# Editing a minibinder against a STAS/SEC14 domain protein

The target is a STAS/SEC14 domain-containing protein from Aequorivita.

Target sequence: MEPNNIKLSFGTARIYGNIVEIIIDEGTVFHQGSLKELFNLFDTHFPDENFGYISNRLNDYSIDLSPALYQSFHKNLTAVAALCYSEISYKNAMFEKAFYKHKPFDAFKDYDQAIKWIKTYL

Starting binder: NADEDLEEMIEVTKEFFEKHPDEIVRVRLSLKVLSVNMTVILGGNKKSLEVDKDGNATVESEDEEDEDEEDEEDIEEFLRRIEAIARRYLRHRQ

Co-folded model of the target and the binder:
Amino acid sequence: MEPNNIKLSFGTARIYGNIVEIIIDEGTVFHQGSLKELFNLFDTHFPDENFGYISNRLNDYSIDLSPALYQSFHKNLTAVAALCYSEISYKNAMFEKAFYKHKPFDAFKDYDQAIKWIKTYL
Amino acid sequence: NADEDLEEMIEVTKEFFEKHPDEIVRVRLSLKVLSVNMTVILGGNKKSLEVDKDGNATVESEDEEDEDEEDEEDIEEFLRRIEAIARRYLRHRQ
Repeated sequence: MEPNNIKLSFGTARIYGNIVEIIIDEGTVFHQGSLKELFNLFDTHFPDENFGYISNRLNDYSIDLSPALYQSFHKNLTAVAALCYSEISYKNAMFEKAFYKHKPFDAFKDYDQAIKWIKTYL
Repeated sequence: NADEDLEEMIEVTKEFFEKHPDEIVRVRLSLKVLSVNMTVILGGNKKSLEVDKDGNATVESEDEEDEDEEDEEDIEEFLRRIEAIARRYLRHRQ
């Protein structure tokens, strides 16, 4: 499957098969408005199909956690994998995991393990 | 150890959300190599804590009228608890 690079206001998306991979720009604060842009992307590329999400954490960014954010979900998004390249990034993802209640969310240090895990939910 | 400190930060943050279930509240944690940063926004009040590797803590607040003194006190207590945990976390990562 050939990936397509799609520019977002806060990063770059790559879509391959039923997986969307997001790289958020350095220094971004991800919030409810960012999530709205993501949902529009999902509706465009996965209108009636289940899909998985990889958060590729190449850059440092932070998340404004709020009830509105972690209660928001997309009906066809089945699982979220945080791909982390450092122990610090992994711990940040584990903090986020504690608040993400409505879909499977886990953190991984290995790309192939993240993909394998995501596919069990497709 | 650092994993236990992270779990403690999570529990303290969960308690804070539970106390403010119907309010506009946002919490932003950033664990960094040399610091721990936490920003809290509640009812228009915004405070940001940074704890560095040397144990120095700084708190920045936006200038504003105090809409709810109880909310400001809750933010300050929350950040004081996070500050203590962040110091231990940074030491454990050494």

Every structure and outcome here is a computed prediction, not a laboratory measurement.

## Asp3Ser and Ile10Met

In the binder's first helix, Asp3 forms a salt bridge with target Lys91 near the like-charged Glu87, while Ile10 rests on target Phe95, Ala98 and Phe99. What do Asp3Ser and Ile10Met do?

The variant ranks far worse than the start and cannot be placed reliably on the target. Losing the charge pair, the branched hydrophobic side chain or both may be responsible.

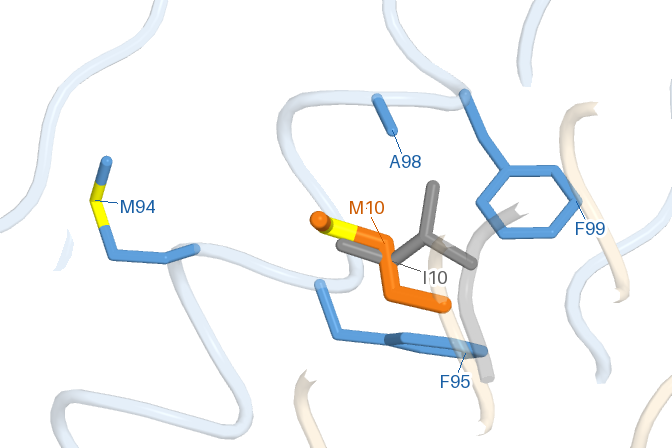
Ile10Met, old side chain gray and new orange, with target Met94, Phe95, Ala98 and Phe99 in blue. Throughout, dashed lines are the polar contacts of just the one model drawn; only those that persist from model to model count as bonds in the text.

## Asp3Ser, Arg26Tyr and Arg28Ile

On the binder's first strand, Arg26 touches target Asp64, and Arg28 salt-bridges it while contacting target Val29 and Ser62. What if Arg26Tyr and Arg28Ile accompany Asp3Ser?

Predicted affinity is far lower. Tyr26 still meets target Asp64, but Ile28 only grazes the surface and Ser3 has no stable partner. Removing salt bridges at both sites probably contributes.

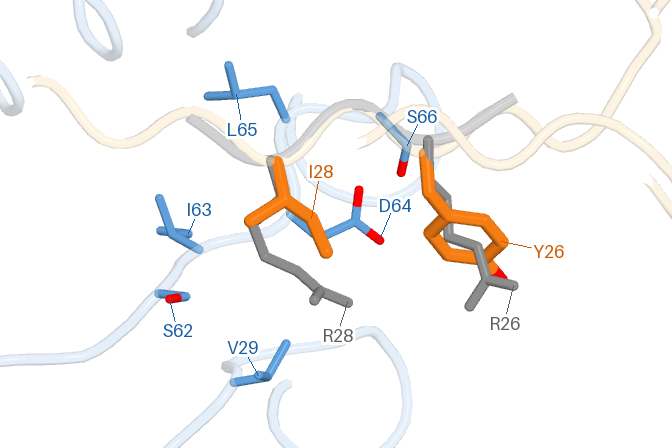
Arg28Ile and Arg26Tyr beside target Val29, Ser62 and Asp64.

## Glu23Pro, Leu34Asp and Arg93Leu

Binder loop residues Glu23 and Leu34 make no lasting target contact, while Arg93, in the second helix, leans on target Ile88. How do Glu23Pro, Leu34Asp and Arg93Leu fare?

This variant ranks better, and all three edits carry forward. Pro23 brushes target Ser66, Pro67 and Ala68, Leu93 skims target Ile88 and Lys91, and Asp34 stays clear. Such light contacts explain little, though proline may steady its loop.

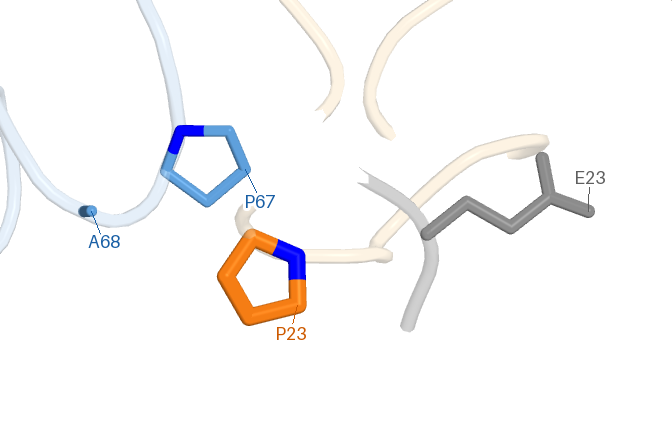
Glu23Pro near target Pro67 and Ala68, with the old binder overlaid on the new pose.

## Leu29Ile and Leu31Phe

On the first strand, Leu29 meets target Phe95. Leu31 lies against target Lys91 and Asn92, its backbone hydrogen-bonded to the latter. What follows from Leu29Ile and Leu31Phe?

The pair ranks far worse than the best design so far. Both new residues touch target Phe95 and the hydrogen bond survives, but binder Thr13 loses that ring and Leu6 loses target Lys91. The reshaped strand may crowd the first helix.

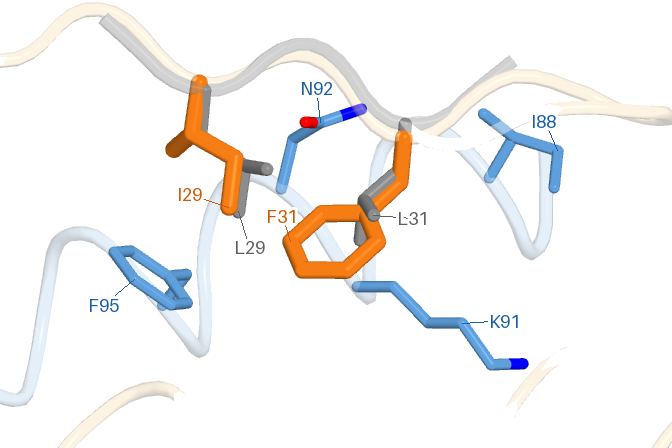
Leu31Phe and Leu29Ile with target Ile88, Lys91, Asn92 and Phe95.

## Arg26Pro, Leu31Lys and Tyr89His

Binder Arg26 now salt-bridges target Asp64, while Leu31 and the second helix's Tyr89 both contact target Lys91. Where do Arg26Pro, Leu31Lys and Tyr89His leave the design?

It ranks about the same, so the edits are not kept. In a shifted pose, Pro26 loses contact, Lys31 grazes target Tyr61, Ser62 and Ile63, and His89 retains target Lys91. Fresh contacts, including binder Leu6 with target Met94, may offset the losses.

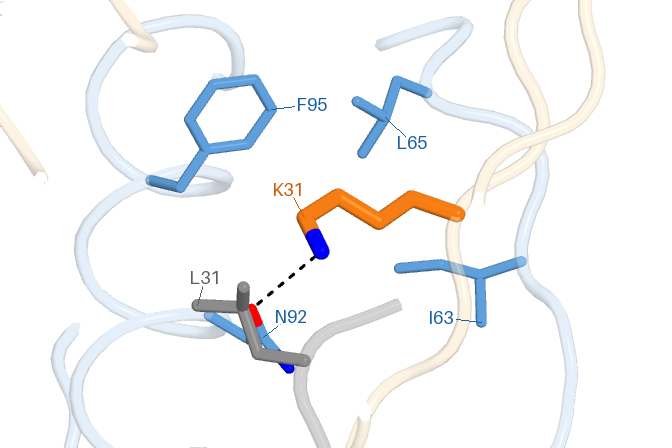
Leu31Lys with target Ile63, Leu65, Asn92 and Phe95, the old binder overlaid on the new pose.

## Leu6Tyr, Lys14Ile and Leu29Trp

Binder Leu6 touches target Lys91 and shares target Phe95 with binder Leu29; Lys14 covers target Ala98 and Phe99. What comes of Leu6Tyr, Lys14Ile and Leu29Trp?

Predicted affinity is much lower. Tyr6 hydrogen-bonds to target Lys91's backbone, Trp29 meets target Asn92 and Phe95, and Ile14 keeps only target Phe99. The binder shifts, perhaps to accommodate the rings, and its Val27 loses a backbone hydrogen bond with target Leu65.

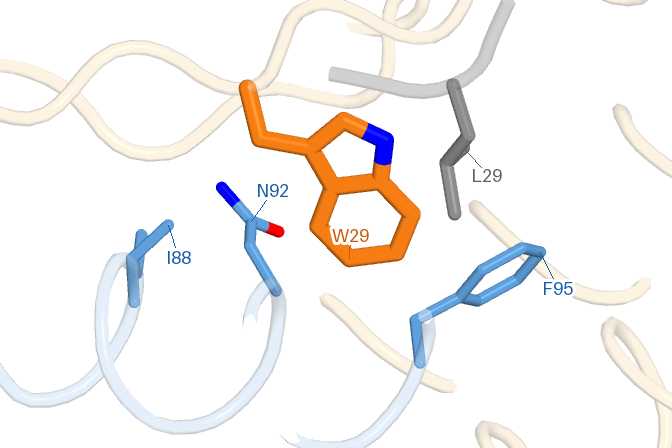
Leu29Trp with target Ile88, Asn92 and Phe95, the old binder overlaid on the new pose.

## Ala2Ser and Ser30Glu

Binder Ala2 just reaches target Lys91, and Ser30, on the first strand, brushes target Ser62 and Asn92. What is the effect of Ala2Ser and Ser30Glu?

Predicted affinity is higher, making this the best design so far. Ser2 hydrogen-bonds to target Lys91 and Glu30 settles against target Ser62. Binder Arg28 loses its packing against target Asp64 but keeps the salt bridge. Either the added hydroxyl or glutamate's longer reach could explain the gain.

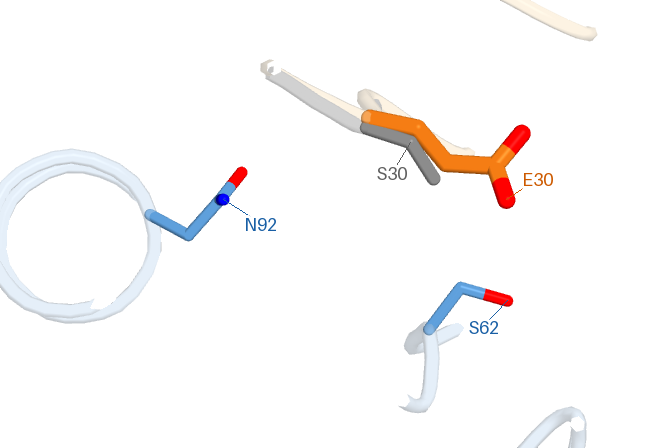
Ser30Glu beside target Ser62 and Asn92.

## Met9Phe and Val33Pro

Met9, in the first helix, lightly touches target Phe95, as loop residue Val33 does target Ile88. How do Met9Phe and Val33Pro compare?

The ranking hardly moves, and neither is kept. Phe9 presses on target Phe95, but Pro33 has no stable contact and binder Ile10 loses target Phe99. Gain and loss may cancel.

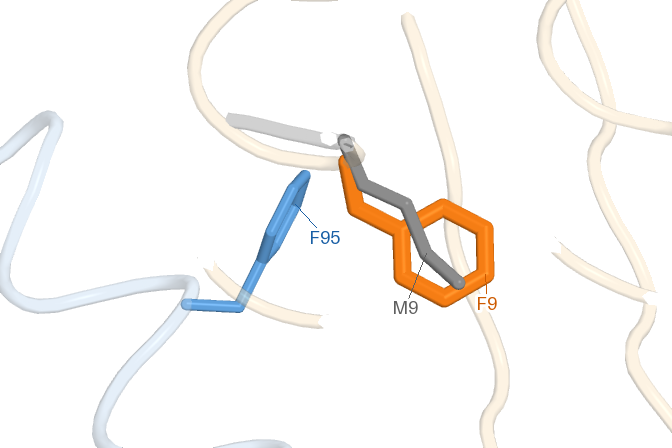
Met9Phe beside target Phe95.

## Glu7Gln and Tyr89Phe

Glu7, in the first helix, has no regular target partner, and Tyr89 rests on target Lys91. What happens with Glu7Gln and Tyr89Phe?

Predicted affinity is essentially unchanged, so both are set aside. Phe89 contacts target Lys91 and Ile88, and binder Leu31 and Val33 also close on the latter. The tyrosine hydroxyl appears dispensable.

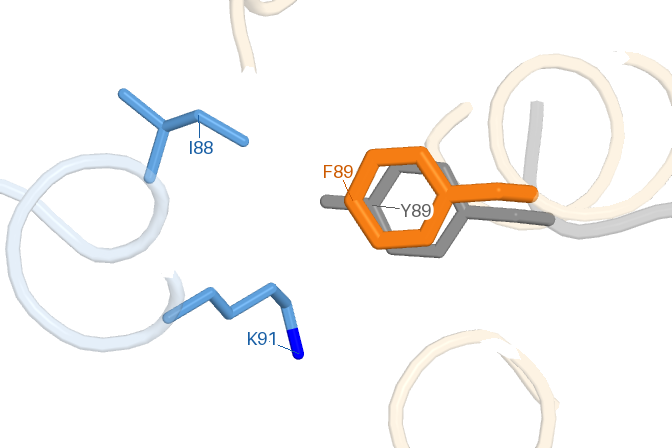
Tyr89Phe with target Ile88 and Lys91.

## Asp3Ala and Leu6Ala

Binder Asp3 pairs with the charge of target Lys91, and Leu6 lies against target Lys91 and Phe95. What do Asp3Ala and Leu6Ala bring?

They rank far worse, with no dependable placement of the binder. Alanine can supply neither the charge nor leucine's hydrophobic reach, and either loss could matter.

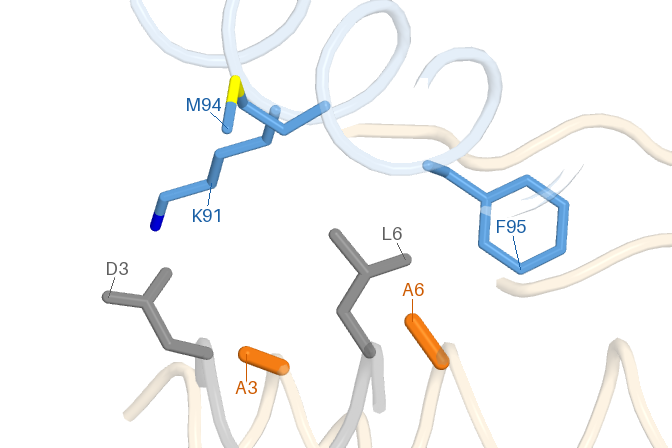
Leu6Ala and Asp3Ala with target Lys91, Met94 and Phe95.

## Met9Phe, Ser48Thr and Glu76Asp

Binder Met9 skims target Phe95, while Ser48 (third strand) and Glu76 (second helix) lack stable target contacts. How does a variant with Met9Phe, Ser48Thr and Glu76Asp rank?

It comes out about level and is not adopted. Thr48 and Asp76 stay uninvolved. Again Phe9 engages target Phe95 as binder Ile10 loses target Phe99, suggesting an even trade.

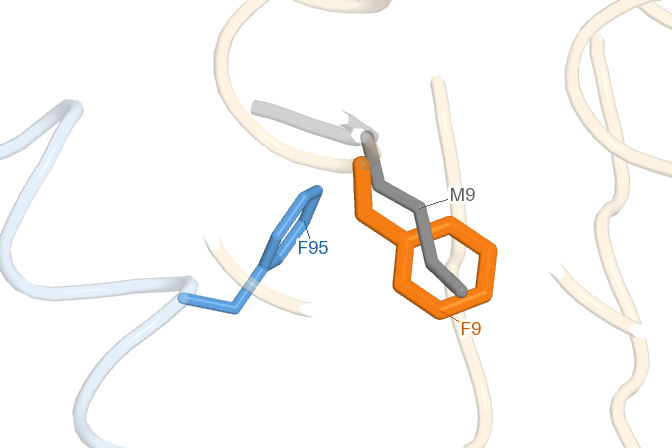
Met9Phe next to target Phe95.

## Val25Thr, Val33Pro and Asn37Ile

In the binder's loops, Val25 sits against target Pro67 and Val33 grazes target Ile88; Asn37, on the second strand, has no settled contact. What results from Val25Thr, Val33Pro and Asn37Ile?

Predicted affinity stays similar, and nothing carries forward. Thr25 only brushes target Leu65, Ser66 and Pro67, Pro33 skims target Ile88, and Ile37 remains free. Close packing at position 25 seems optional.

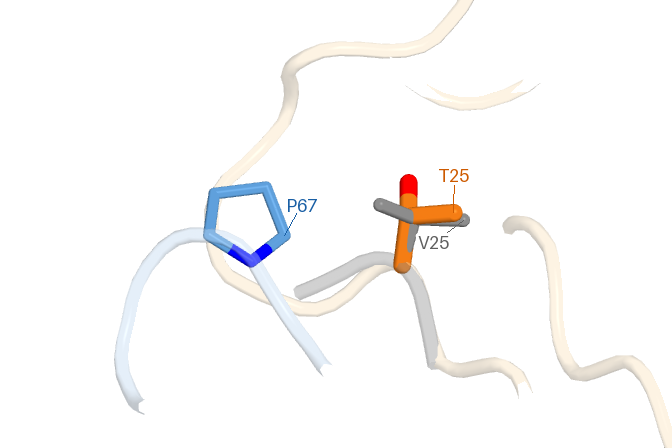
Val25Thr beside target Pro67.

## Met9Phe, Glu83Ala and Tyr89Phe

Binder Met9 and Tyr89 border target Phe95 and Lys91 respectively, while Glu83, in the second helix, has no steady partner. What if Met9Phe, Glu83Ala and Tyr89Phe are combined?

The result is a near tie, so the best design so far stands. Phe9 meets target Phe95, Phe89 meets target Ile88 and Lys91, and Ala83 stays clear. Extra contacts need not raise predicted affinity.

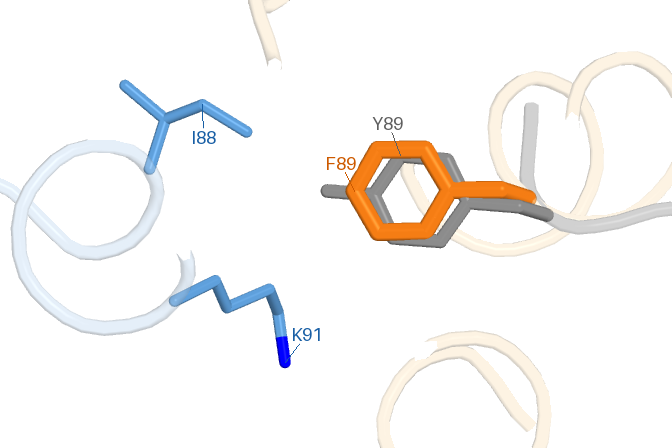
Tyr89Phe next to target Ile88 and Lys91.

## Thr13Met, Pro23Trp and Leu31Tyr

Binder Thr13 touches target Phe95 and Phe99, Pro23 skims the surface around target Pro67, and Leu31 contacts target Lys91 and Asn92. How do Thr13Met, Pro23Trp and Leu31Tyr perform?

Much lower predicted affinity follows. Met13 keeps both rings and Trp23 makes only light contact, but Tyr31 hydrogen-bonds to the backbone of target Arg57, Leu58 and Asn59. The pose shifts, and binder Val25 replaces Val27 in pairing with target Leu65. As with Phe31, a ring may fit poorly, though neither variant isolates it.

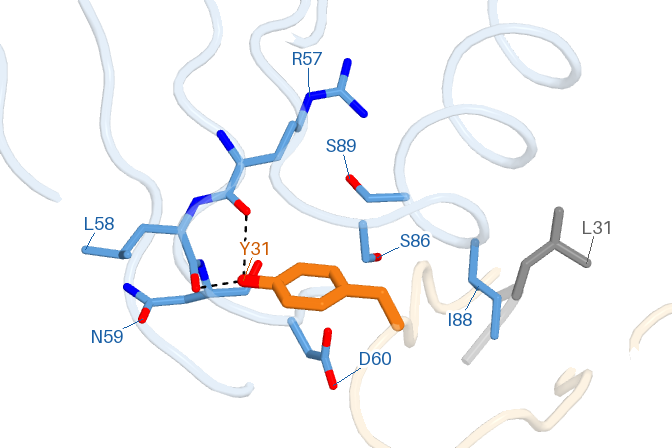
Leu31Tyr with target Arg57 to Asp60, Ile88 and Ser89, the old binder overlaid on the new pose.

## Phe17Lys, Val27Met and Leu93Arg

From the first helix, Phe17 spans target Leu65, Ser66, Pro67, Tyr70 and Phe99. Val27 pairs with target Leu65's backbone, and Leu93 grazes target Ile88 and Lys91. What do Phe17Lys, Val27Met and Leu93Arg change?

The design ranks far worse. In an altered pose, Lys17 has no stable contact, Met27 loses the pairing and only brushes target Phe95 and Phe99, and Arg93 rests on target Ile88. A charged lysine probably suits the largely hydrophobic patch poorly.

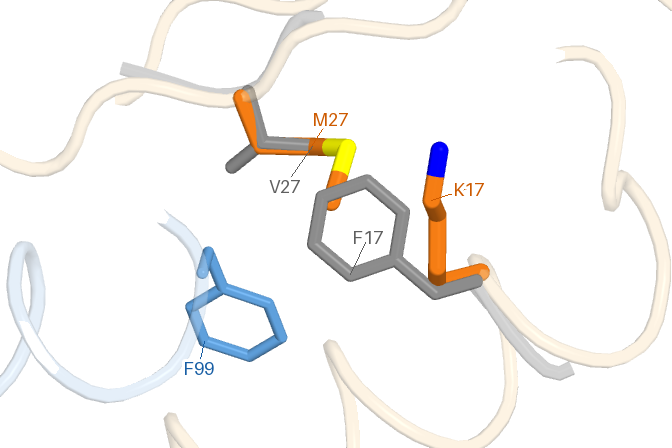
Phe17Lys and Val27Met with target Phe99, the old binder overlaid on the new pose.

## Val33Pro and Glu67Val

Binder Val33 just reaches target Ile88, and Glu67, also in a loop, has no lasting contact. Where do Val33Pro and Glu67Val land?

They rank about even and are left behind. Pro33 keeps the glancing contact and Val67 gains none, so both positions seem peripheral.

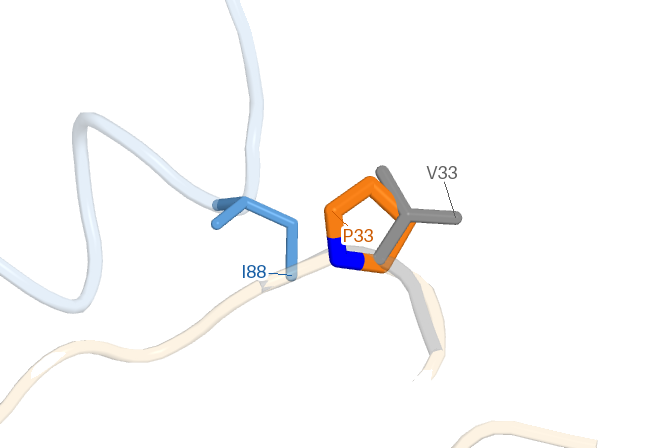
Val33Pro beside target Ile88.

## Thr13Met and Pro21Trp

Binder Thr13 lies against target Phe95 and Phe99, and loop residue Pro21 brushes target Pro67. What is the outcome of Thr13Met and Pro21Trp?

Predicted affinity is lower. Met13 retains both partners and Trp21 covers target Pro67, Tyr70 and Gln71, but binder Leu6, Lys14 and Phe17 lose target Phe95, Ala98 and Pro67 respectively. The added bulk may unseat the first helix.

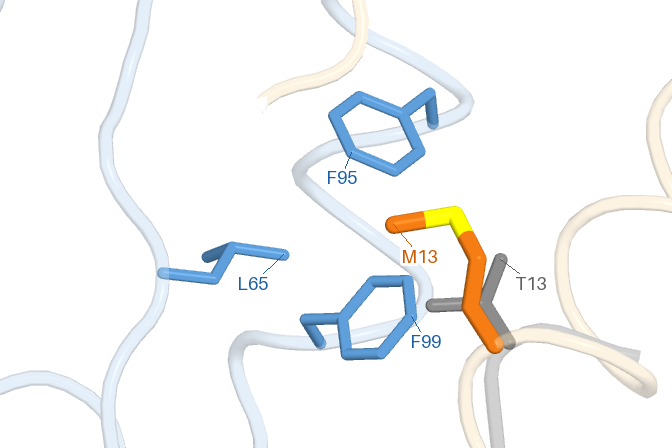
Thr13Met with target Leu65, Phe95 and Phe99.

## Pro21Leu, Val27Thr and Leu29Asp

Binder Pro21 grazes target Pro67, Val27 pairs with target Leu65, and Leu29 touches target Phe95. How does the design respond to Pro21Leu, Val27Thr and Leu29Asp?

It ranks worse. Leu21 has no steady contact, and the strand changes register: binder Val25, Thr27 and Asp29 pair with the backbones of target Leu65, Ile63 and Tyr61. Asp29 also hydrogen-bonds to target Ser89, while binder Phe17 loses target Ser66, Pro67 and Tyr70. The slide may avoid burying a charge against target Phe95.

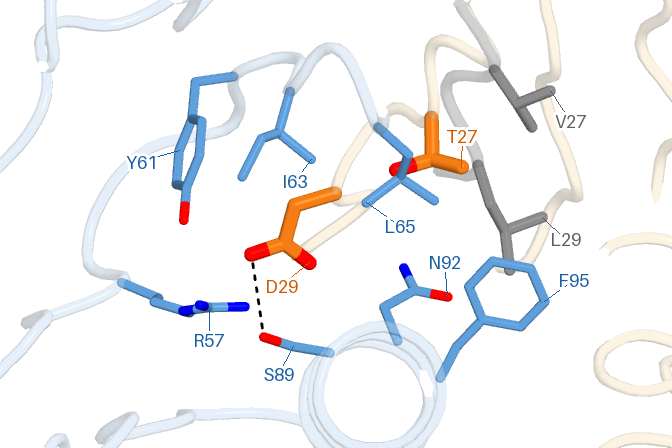
Leu29Asp and Val27Thr with target Tyr61, Ile63, Leu65, Ser89 and Phe95, the old binder overlaid on the new pose.

## What this target wants from a binder

The overall best design carries Ala2Ser, Glu23Pro, Ser30Glu, Leu34Asp and Arg93Leu. It ranks better than the start, with a confidently predicted interface.

Final sequence: NSDEDLEEMIEVTKEFFEKHPDPIVRVRLELKVDSVNMTVILGGNKKSLEVDKDGNATVESEDEEDEDEEDEEDIEEFLRRIEAIARRYLRHLQ

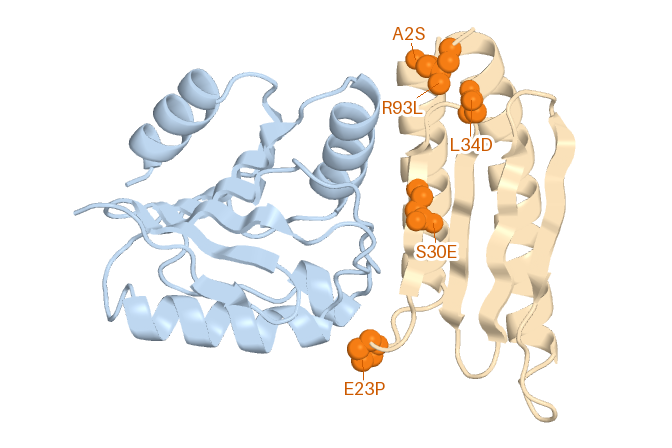
The final complex, target pale blue and binder pale orange, with side chains that differ from the start as orange spheres.

Because edits came in groups, preferences at single positions are inferences. The predictions favor a first helix that lays Leu6, Ile10, a compact Thr13 and Lys14 along target Phe95, Ala98 and Phe99, with aromatic Phe17 reaching target Leu65 and Tyr70. At its start, Ser2's hydroxyl and Asp3's negative charge suit target Lys91.

On the first strand, they favor Val27 paired with target Leu65's backbone, a positive Arg28 opposite target Asp64, Glu30 against target Ser62, and leucines at binder positions 29 and 31. Binder positions 9, 25, 33 and 89 tolerate the edits tried, without predicted gain.

The predictions disfavor variants that remove Asp3's charge, put a charge at binder position 17 or 29, enlarge Thr13, or place aromatic rings at 6, 29 or 31. They lean toward modest changes at the rim that preserve the helix packing and strand register.